User: How does this antibody Fv sit on its target, a thioredoxin domain-containing protein from Candidatus Kryptonia?

Target: MKIQFLYFSDCPNHKKARENLLEAIEKARIKDYHIEEIEIKTEEEALKYKFPGSPTIRVNGVDVDPSYMDSGNYGMTCRIYKINGQFYGAPTVEMIKEALEDASFYEGIKEVGGCC

Starting design: VH: DVQLQESGPSLVKPSQTLSLTCSVTGDSISKTAWSWIRKFPGNRLEYMGYVNILGLTLYNPSLKSRISITRDTSKNQYYLDLNSVTTEDTATYYCANYSLRYWGQGTLVTVSA VL: DIVLTQSPATLSVTPGNSVSLSCRASQSVDRYLHWYQQKSHESPRLLIKYASTLESGIPSRFRGRGRGTRFRLSINSVETEDFGMYFCQQSRTDNTTFGGGTKLEIK

Predicted complex (target, then binder):
């Protein structure tokens, strides 16, 4: 399982997001994973990584926010997450945990040669 | 490039509120977090706190409930209020971005009777 | 609070010589330690971020090393423009703290 943690140093919420990611990994009981931590330092890097704002977490290339749509709006900015009508500066433990559990499930289906 | 400029009174009397403005140009303050720092006589730097994109703040515990950091995104400005000042609050006050890469010029505030 | 202790408090050097400045943290800050220069009547300038990464536009004669609790800033072949105050700053915690500073002055 590949996890990307992308952040911009002018947004304080990456520290909270890092804590939430580690807690979510533990709660989802993920044993085999790798975290690639990427600091976005320039607008060119924001474009290269398709970075919509800090922090961004991807599991096997998929954003942890199920409502996220790539609109092409990339930049060195802070990101807001809307969860159950409330605004957060970082993905919650539950949002990340659900993304990890979904990724774990799809990896299991792939190894069994399931079908579809 | 981002530029920051402090403004406000250079002299404040004890027990009053110290109020400063940081004017930011070159980027919108609504996109990232912004800080206040001060330097005392004798070259000691103290981080005072920040305000984030949700308007939420973090304050240095040594300032307890005396400090308030607010913003007005329509003016691209953010503010420092420090209540109940004493002569020990005499310092040069700086605004800066969250990562402390971009700093204002600094403004000396003297607290004196 | 994480206390940063800088030494020496003052360092006198002849231009062309090399110096090393020390910063010690009261508890581990991992690599979240940054170095600033401040000259008279100027704002602090970021030199080194994350212990060893040189900020864009800073001369390569500046070099940072360290991890955890012990950090050093080296200046190879000090130039006249390098005199002033040097501060370390930790960002391991949101309540960021600074060291007491080292004054670099001409001998």
């Amino acid at each position: 399982m590949k996890i990307q943690f992308l952040y911009f140093s002018d947004c304080p919420n990456h520290k909270k997001a890092r804590e939430n990611l580690l807690e979510a990994i533990e709660k989802a009981r993920i044993k085999d994973y790798h975290i690639e931590e990427i600091e976005i330092k320039t607008e060119e890097e924001a474009l290269k990584y398709k970075f919509p704002g800090s922090p961004t977490i991807r599991v096997n290339g998929v954003d942890v926010d199920p409502s996220y749509m790539d609109s092409g709006n990339y930049g060195m900015t802070c990101r807001i997450y809307k969860i159950n009508g409330q605004f957060y500066g970082a993905p919650t433990v539950e949002m990340i945990k659900e993304a990890l559990e979904d990724a774990s499930f799809y990896e299991g289906i792939k190894e069994v040669g399931g079908c579809c | 490039d981002v530029q920051l400029q402090e403004s406000g009174p250079s002299l404040v009397k004890p027990s009053q509120t110290l109020s400063l403005t940081c004017s930011v140009t070159g980027d919108s303050i609504s996109k990232t977090a912004w800080s206040w720092i001060r330097k005392f006589p004798g070259n000691r730097l103290e981080y005072m706190g920040y305000v984030n994109i949700l308007g939420l703040t973090l304050y240095n515990p040594s300032l307890k409930s005396r400090i308030s950091i607010t913003r007005d995104t329509s003016k691209n400005q953010y503010y420092l209020d420090l209540n109940s000042v004493t002569t020990e609050d005499t310092a040069t006050y700086y605004c800066a971005n969250y990562s402390l890469r971009y700093w204002g010029q600094g403004t000396l505030v003297t607290v004196s009777a | 609070d994480i206390v940063l202790t800088q030494s020496p408090a003052t360092l006198s050097v002849t231009p062309g010589n090399s110096v090393s400045l020390s910063c010690r943290a009261s508890q581990s800050v991992d690599r979240y330690l940054h170095w600033y220069q401040q000259k008279s009547h100027e704002s602090p300038r970021l030199l080194i971020k994350y212990a060893s990464t040189l900020e864009s536009g800073i001369p390569s004669r500046f070099r940072g090393r360290g991890r955890g609790t012990r950090f050093r800033l080296s200046i190879n072949s000090v130039e006249t423009e390098d005199f002033g105050m040097y501060f370390c700053q930790q960002s391991r915690t949101d309540n960021t703290t600074f060291g007491g500073g080292t004054k670099l002055e001409i001998k």

Expert: The structures and the effects of every substitution are computed predictions, not measurements. Binder residues are marked HC or LC for heavy or light chain, and unmarked residues are the target's. Numbering is sequential along each chain.

The heavy chain surrounds the target loop carrying Asp10. In CDR-H3, HC Asn97 and HC Ser99 hydrogen-bond to Asp10, while HC Tyr98 lies against Asp10, Cys11 and Pro12. In CDR-H1, HC Lys31 and HC Ala33 pair backbone to backbone with Cys78 and Asp10, respectively. CDR-H2 covers Pro12, Cys78 and Ile80, and LC Asp94 forms a salt bridge with Lys15.

User: In CDR-L3, LC Ser91 hydrogen-bonds to Lys15 through its backbone. Is the LC Ser91Phe candidate worse at binding than the starting design?

Expert: No, it is predicted to be better, and becomes the parent for further substitutions. The backbone bond survives, as it needs no particular side chain, while HC Tyr98 loses a hydrogen bond to Lys15. These contacts don't explain the gain.

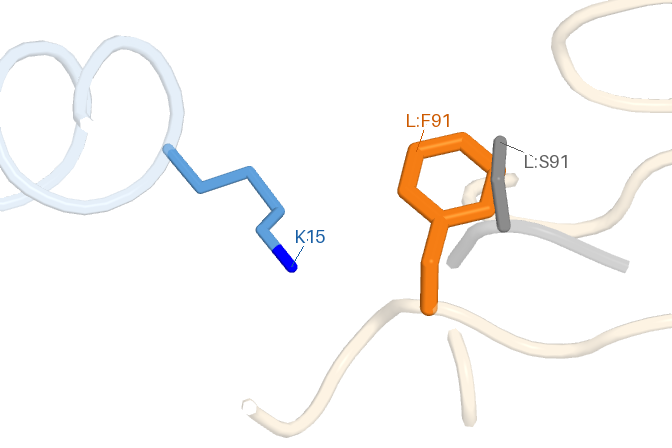
LC Ser91Phe beside Lys15, with the old side chain gray, the new one orange and target residues blue. These views use one predicted model apiece and draw its polar contacts as dashes; the text counts only contacts that most of the models share.

User: HC Thr32 touches Phe8, Asp10 and Cys78, while HC Asn52 in CDR-H2 has no lasting contact. Is HC Thr32Ile/Asn52Asp tolerated without loss of affinity?

Expert: Yes, and predicted affinity even improves, so both carry forward. The isoleucine rests on Phe8 and Asp10, and the aspartate grazes Pro12 and Asn13. Asp10 gains packing from HC Asn97 and a bond from the HC Tyr98 backbone. A more hydrophobic side chain may suit Phe8, though this pair alone cannot assign credit.

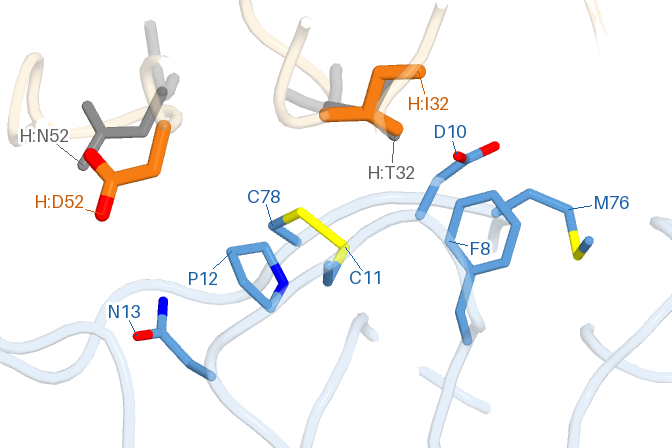
HC Thr32Ile/Asn52Asp with Phe8, Asp10, Pro12 and Asn13.

User: HC Ile32 now meets Phe8 and Asp10, and HC Tyr98 spans Asp10 to Pro12. Does HC Ile32Phe/Tyr98Asp bind more tightly than the parent?

Expert: No; predicted binding is far weaker. The binder cannot be placed reliably, so its contacts are unknown. Crowding near Phe8 and a negative charge beside Asp10 are both plausible causes.

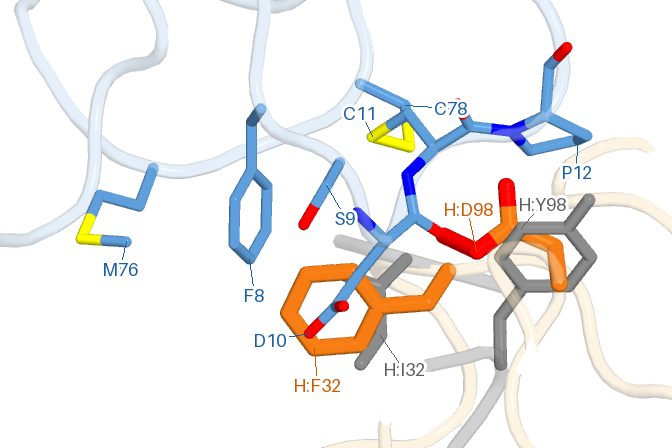
HC Ile32Phe/Tyr98Asp with Phe8, Asp10, Cys11 and Pro12.

User: What is the expected outcome of HC Ile32Thr alone, at that same contact with Phe8 and Asp10?

Expert: Probably diminished binding. Threonine touches both, and Cys78 too, yet does less well. This isolates a benefit of isoleucine, likely because its nonpolar surface suits the Phe8 ring better than a hydroxyl does.

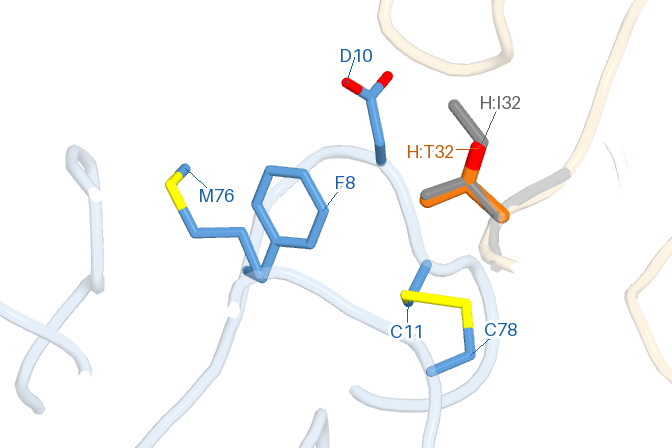
HC Ile32Thr with Phe8, Asp10 and Cys78.

User: In the parent, HC Leu54 lies against Ile80, Phe87 and Tyr88, and the LC Phe91 backbone bonds to Lys15. How does HC Leu54Arg/LC Phe91His look for binding?

Expert: Poor; modelled binding deteriorates. The histidine keeps the backbone bond and adds packing and another hydrogen bond to Lys15, but the arginine retains only Ile80. Trading leucine for a charge at a hydrophobic patch may cost more than any gain at Lys15.

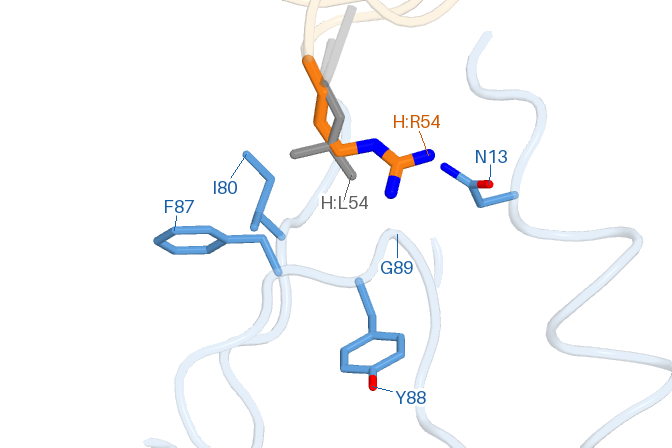
HC Leu54Arg with Ile80, Phe87 and Tyr88.

User: HC Ile53 contacts Cys78 and Ile80. HC Ser99 touches Ser9 and bonds to Asp10 through both backbone and hydroxyl. Is HC Ile53Thr/Ser99Asn worse at binding than the parent?

Expert: Yes, it is predicted to be far worse. The asparagine touches and hydrogen-bonds to both Ser9 and Asp10, while the threonine keeps Cys78 but loses Ile80. The lost hydrophobic contact may be responsible, although the asparagine could also fit poorly despite its bonds.

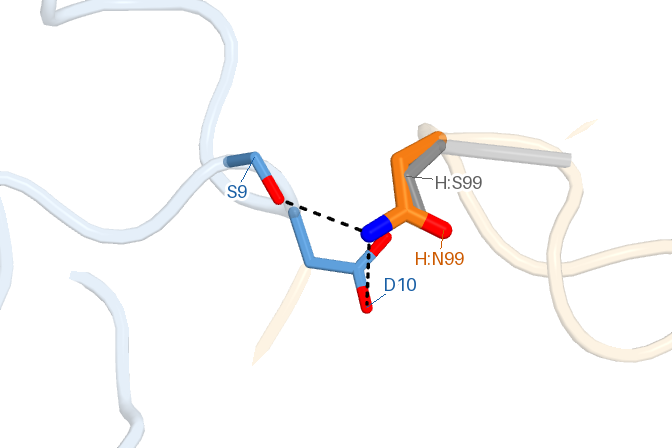
HC Ser99Asn with Ser9 and Asp10.

User: With HC Ile32 against Phe8 and Asp10, and LC Phe91 bonded to Lys15, is HC Ile32Thr/LC Phe91Ser tolerated without loss of affinity?

Expert: No, predicted affinity drops. Those contacts persist and the threonine adds Cys78, but HC Tyr98 loses its backbone bond to Asp10. The result agrees with the single substitutions, which favor isoleucine and phenylalanine at these positions.

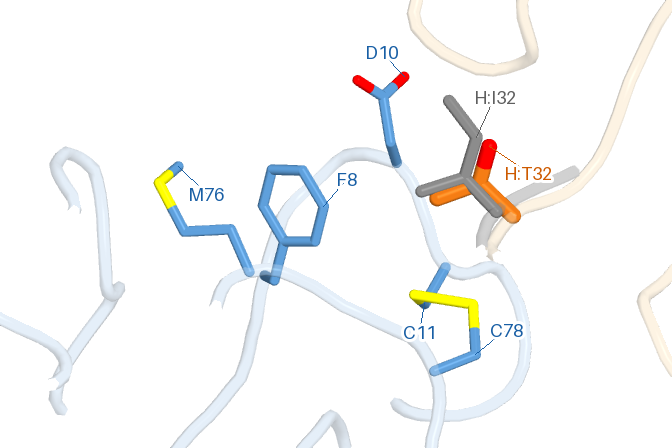
HC Ile32Thr beside Phe8, Asp10 and Cys78.

User: HC Asp52 only brushes Pro12 and Asn13, while HC Ile32 sits on Phe8 and Asp10. Does HC Ile32His/Asp52Leu bind more tightly than the parent?

Expert: No; computed binding is much weaker, and no dependable arrangement of the complex emerges. A polar ring may be a poor replacement for isoleucine beside Phe8, but the leucine's share cannot be separated.

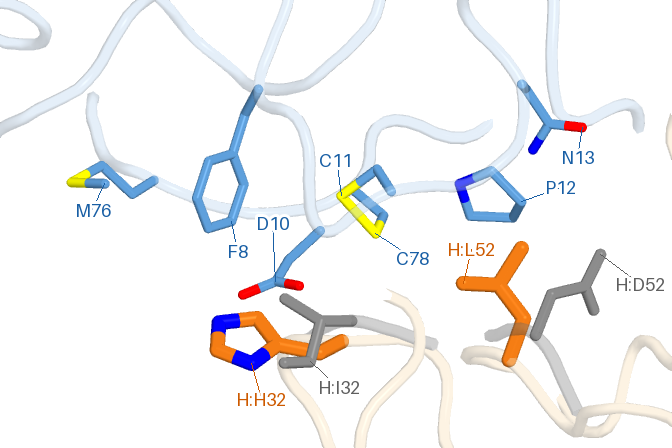
HC Ile32His/Asp52Leu with Phe8, Asp10, Pro12 and Asn13.

User: HC Tyr98 covers Asp10, Cys11 and Pro12, with a backbone bond to Asp10. What is the expected outcome of HC Tyr98Arg?

Expert: Probably greatly diminished binding. Arginine keeps the bond and packing at Asp10 but loses Cys11 and Pro12, and forms no salt bridge despite its charge. This single substitution suggests that the tyrosine's broad ring provides important packing that a flexible, charged chain cannot.

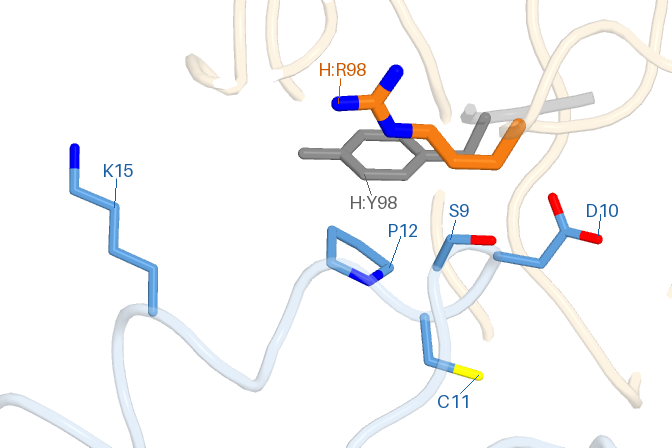
HC Tyr98Arg with Asp10, Cys11 and Pro12.

User: HC Ala33 and HC Tyr50 both touch Pro12, and the alanine's backbone pairs with that of Asp10. How does HC Ala33Leu/Tyr50Ala look?

Expert: Poor; predicted binding deteriorates. The leucine touches Pro12 but loses the backbone bond, the new alanine makes no stable contact, and HC Tyr98 leaves Cys11. Meanwhile LC Tyr32 reaches Lys15, LC Tyr50 reaches Tyr7, and LC Lys49 forms a salt bridge with Glu39. The binder seems to shift, gaining peripheral contacts at the expense of central ones.

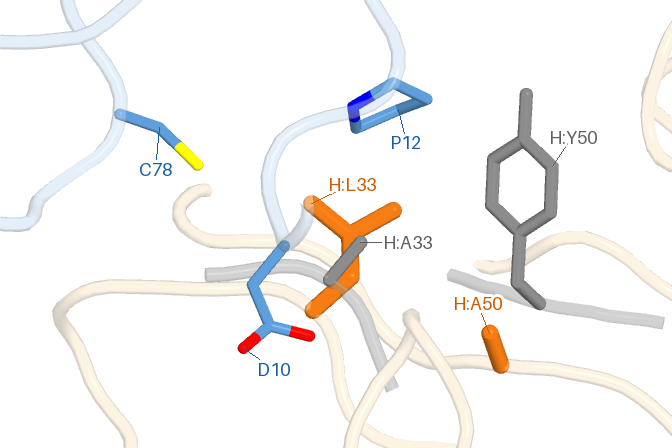
HC Ala33Leu/Tyr50Ala with Asp10, Pro12 and Cys78.

User: HC Ile53 rests on Cys78 and Ile80, and HC Ser99 touches Ser9 and bonds to Asp10. Is HC Ile53Arg/Ser99Leu worse at binding than the parent?

Expert: Yes, far worse in the prediction. The arginine keeps both contacts and adds hydrogen bonds to Thr77 and the Cys78 backbone. LC Lys49 pairs with Glu39, and LC Tyr50 bonds to His14. The leucine retains Ser9 and the backbone bond, but has no hydroxyl for Asp10. That loss, or a charge beside Ile80, may outweigh the additions.

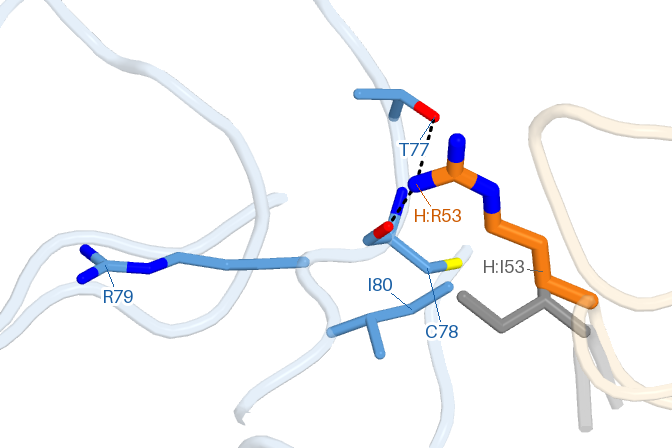
HC Ile53Arg with Thr77, Cys78 and Ile80.

User: HC Ala33 and HC Tyr98 each make a backbone bond to Asp10 and touch Pro12. Is HC Ala33Phe/Tyr98Gln tolerated without loss of affinity?

Expert: No, expected affinity falls sharply, and the binder's placement is too uncertain to read contacts. Phenylalanine may overfill the alanine's space, while glutamine removes the ring that appears important over Cys11 and Pro12.

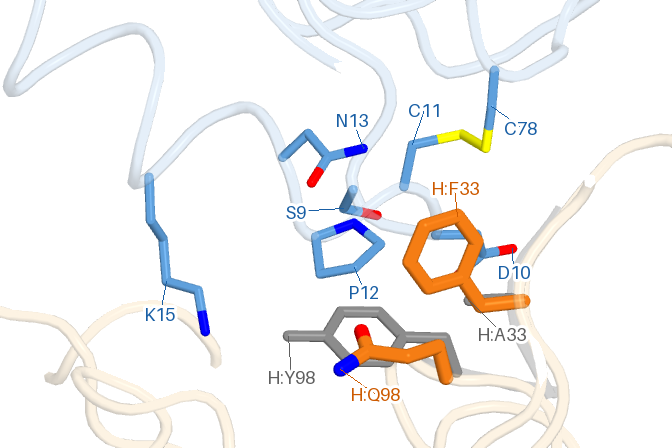
HC Ala33Phe/Tyr98Gln with Asp10, Cys11 and Pro12.

User: HC Lys31 leans on Thr77 and makes backbone bonds to Thr77 and Cys78, while HC Tyr50 meets Pro12. Does HC Lys31His/Tyr50Val bind more tightly than the parent?

Expert: No; modelled binding is far weaker. The histidine preserves the backbone bonds but not the packing against Thr77, and the valine falls short of Pro12. Either loss could matter, and both candidates that shorten HC Tyr50 give up its contact.

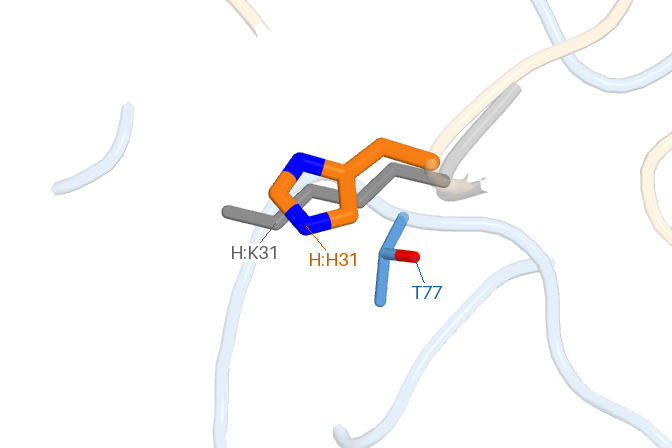
HC Lys31His beside Thr77.

User: HC Ile53 touches Cys78 and Ile80, whereas LC Arg31 in CDR-L1 has no persistent target contact. What is the expected outcome of HC Ile53Val/LC Arg31Asn?

Expert: Probably improved binding, and this candidate becomes the parent. Valine keeps both contacts with a smaller hydrophobic side chain, and the asparagine also has no regular partner on the target. The contacts reveal neither the reason nor which substitution helps.

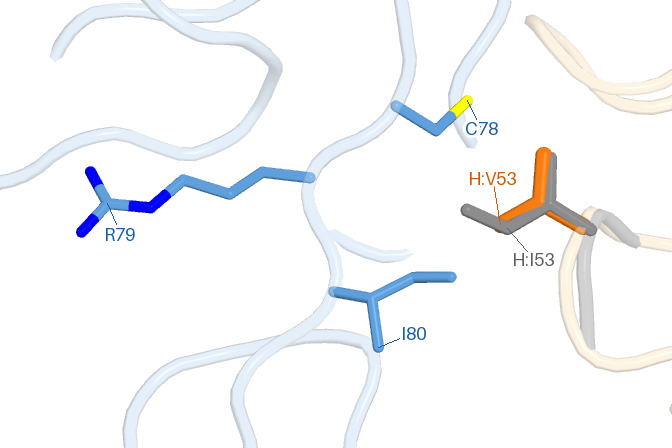
HC Ile53Val with Cys78, Arg79 and Ile80.

User: HC Leu54 covers Ile80, Phe87 and Tyr88, and HC Ser99 sits against Ser9 while bonding to Asp10. How does HC Leu54Met/Ser99Tyr look?

Expert: Poor; computed binding deteriorates. Methionine reaches the same patch. Tyrosine lies against Ser9 and Asp10 and keeps the backbone bond, but the side-chain bond to Asp10 disappears. That is a likely cost, though methionine may contribute.

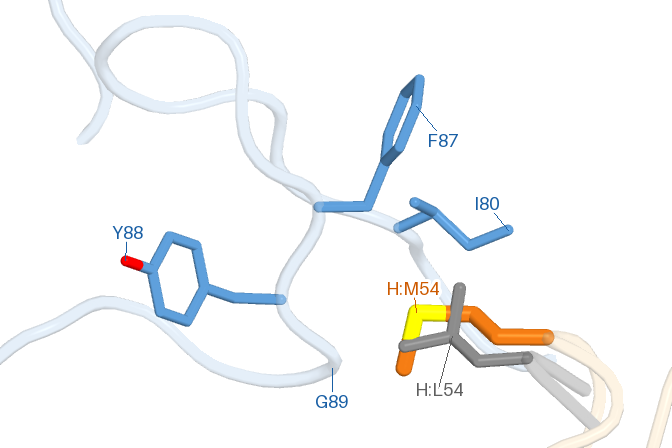
HC Leu54Met with Ile80, Phe87 and Tyr88.

User: In this parent, HC Ile32 touches Phe8, Asp10 and Cys78, and HC Val53 touches Cys78 and Ile80. Is HC Ile32Thr/Val53Ile worse at binding?

Expert: Yes, it is predicted to be worse. Both positions keep their partners, but HC Leu54 loses Tyr88, and Asp10 loses packing from HC Asn97 and the backbone bond from HC Tyr98. These side chains may therefore help to seat their neighbors.

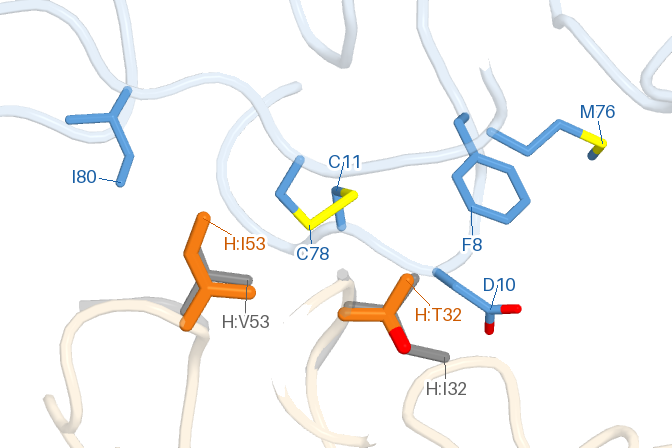
HC Ile32Thr/Val53Ile with Phe8, Asp10, Cys78 and Ile80.

User: HC Tyr50 rests on Pro12, and HC Asp52 skims Pro12 and Asn13. Is HC Tyr50Phe/Asp52Tyr tolerated without loss of affinity?

Expert: No, predicted affinity declines. Both new rings contact Pro12, LC Tyr32 gains Lys15 and Arg18, and LC Arg92 forms a salt bridge with Glu19. However, HC Ile32 loses Cys78 and HC Leu54 loses Tyr88. Added bulk near Pro12 may tilt the binder away from those contacts.

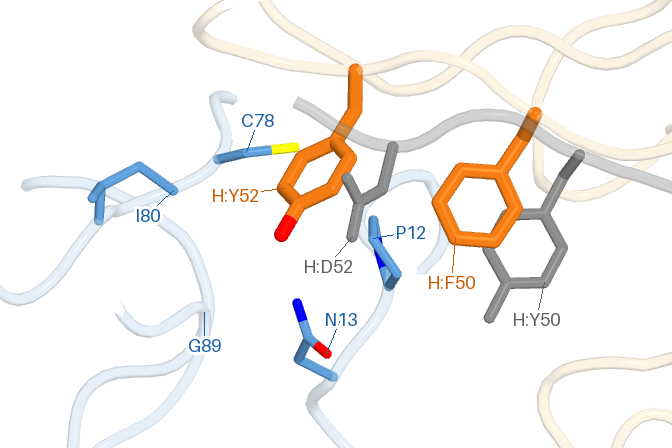
HC Tyr50Phe/Asp52Tyr with Pro12, Asn13 and Cys78.

User: Which design comes out best overall?

Expert: The one carrying HC Thr32Ile/Asn52Asp/Ile53Val and LC Arg31Asn/Ser91Phe. It is predicted to bind far better than the starting design, with moderate confidence in its interface.

Final design: VH: DVQLQESGPSLVKPSQTLSLTCSVTGDSISKIAWSWIRKFPGNRLEYMGYVDVLGLTLYNPSLKSRISITRDTSKNQYYLDLNSVTTEDTATYYCANYSLRYWGQGTLVTVSA VL: DIVLTQSPATLSVTPGNSVSLSCRASQSVDNYLHWYQQKSHESPRLLIKYASTLESGIPSRFRGRGRGTRFRLSINSVETEDFGMYFCQQFRTDNTTFGGGTKLEIK

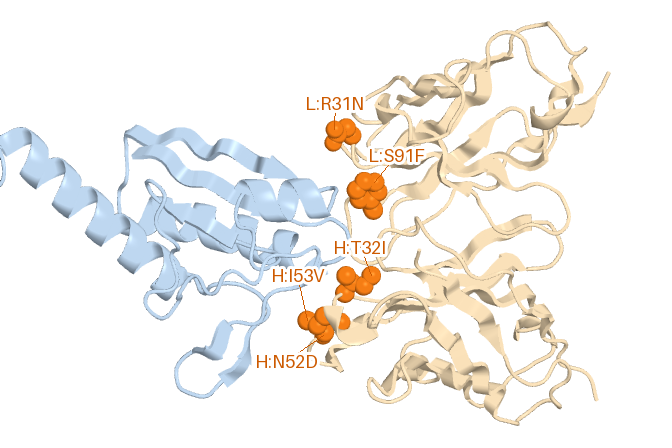
The final complex, with the target pale blue, the binder pale orange and side chains that differ from the start as orange spheres.

User: What does this target want from a binder?

Expert: The predictions favor a close fit around Asp10 and Pro12: hydrogen bonds from HC Asn97 and a small HC Ser99, aromatic packing from HC Tyr98 and HC Tyr50, and a compact HC Ala33. HC Lys31 holds Thr77 and Cys78, and an acidic LC Asp94 meets Lys15.

They also favor aliphatic side chains on the hydrophobic surfaces, with HC Ile32 at Phe8, HC Val53 at Cys78 and Ile80, and HC Leu54 at Ile80, Phe87 and Tyr88. Single substitutions support HC Ile32, HC Tyr98 and LC Phe91, the last for unclear reasons. The other preferences rest on paired changes or contacts alone.

The predictions argue against removing the rings at Pro12, adding bulk around Asp10 and Pro12, or placing polar or charged groups against Phe8 and Ile80. Extra hydrogen bonds and peripheral salt bridges do not appear to compensate for disturbing that center.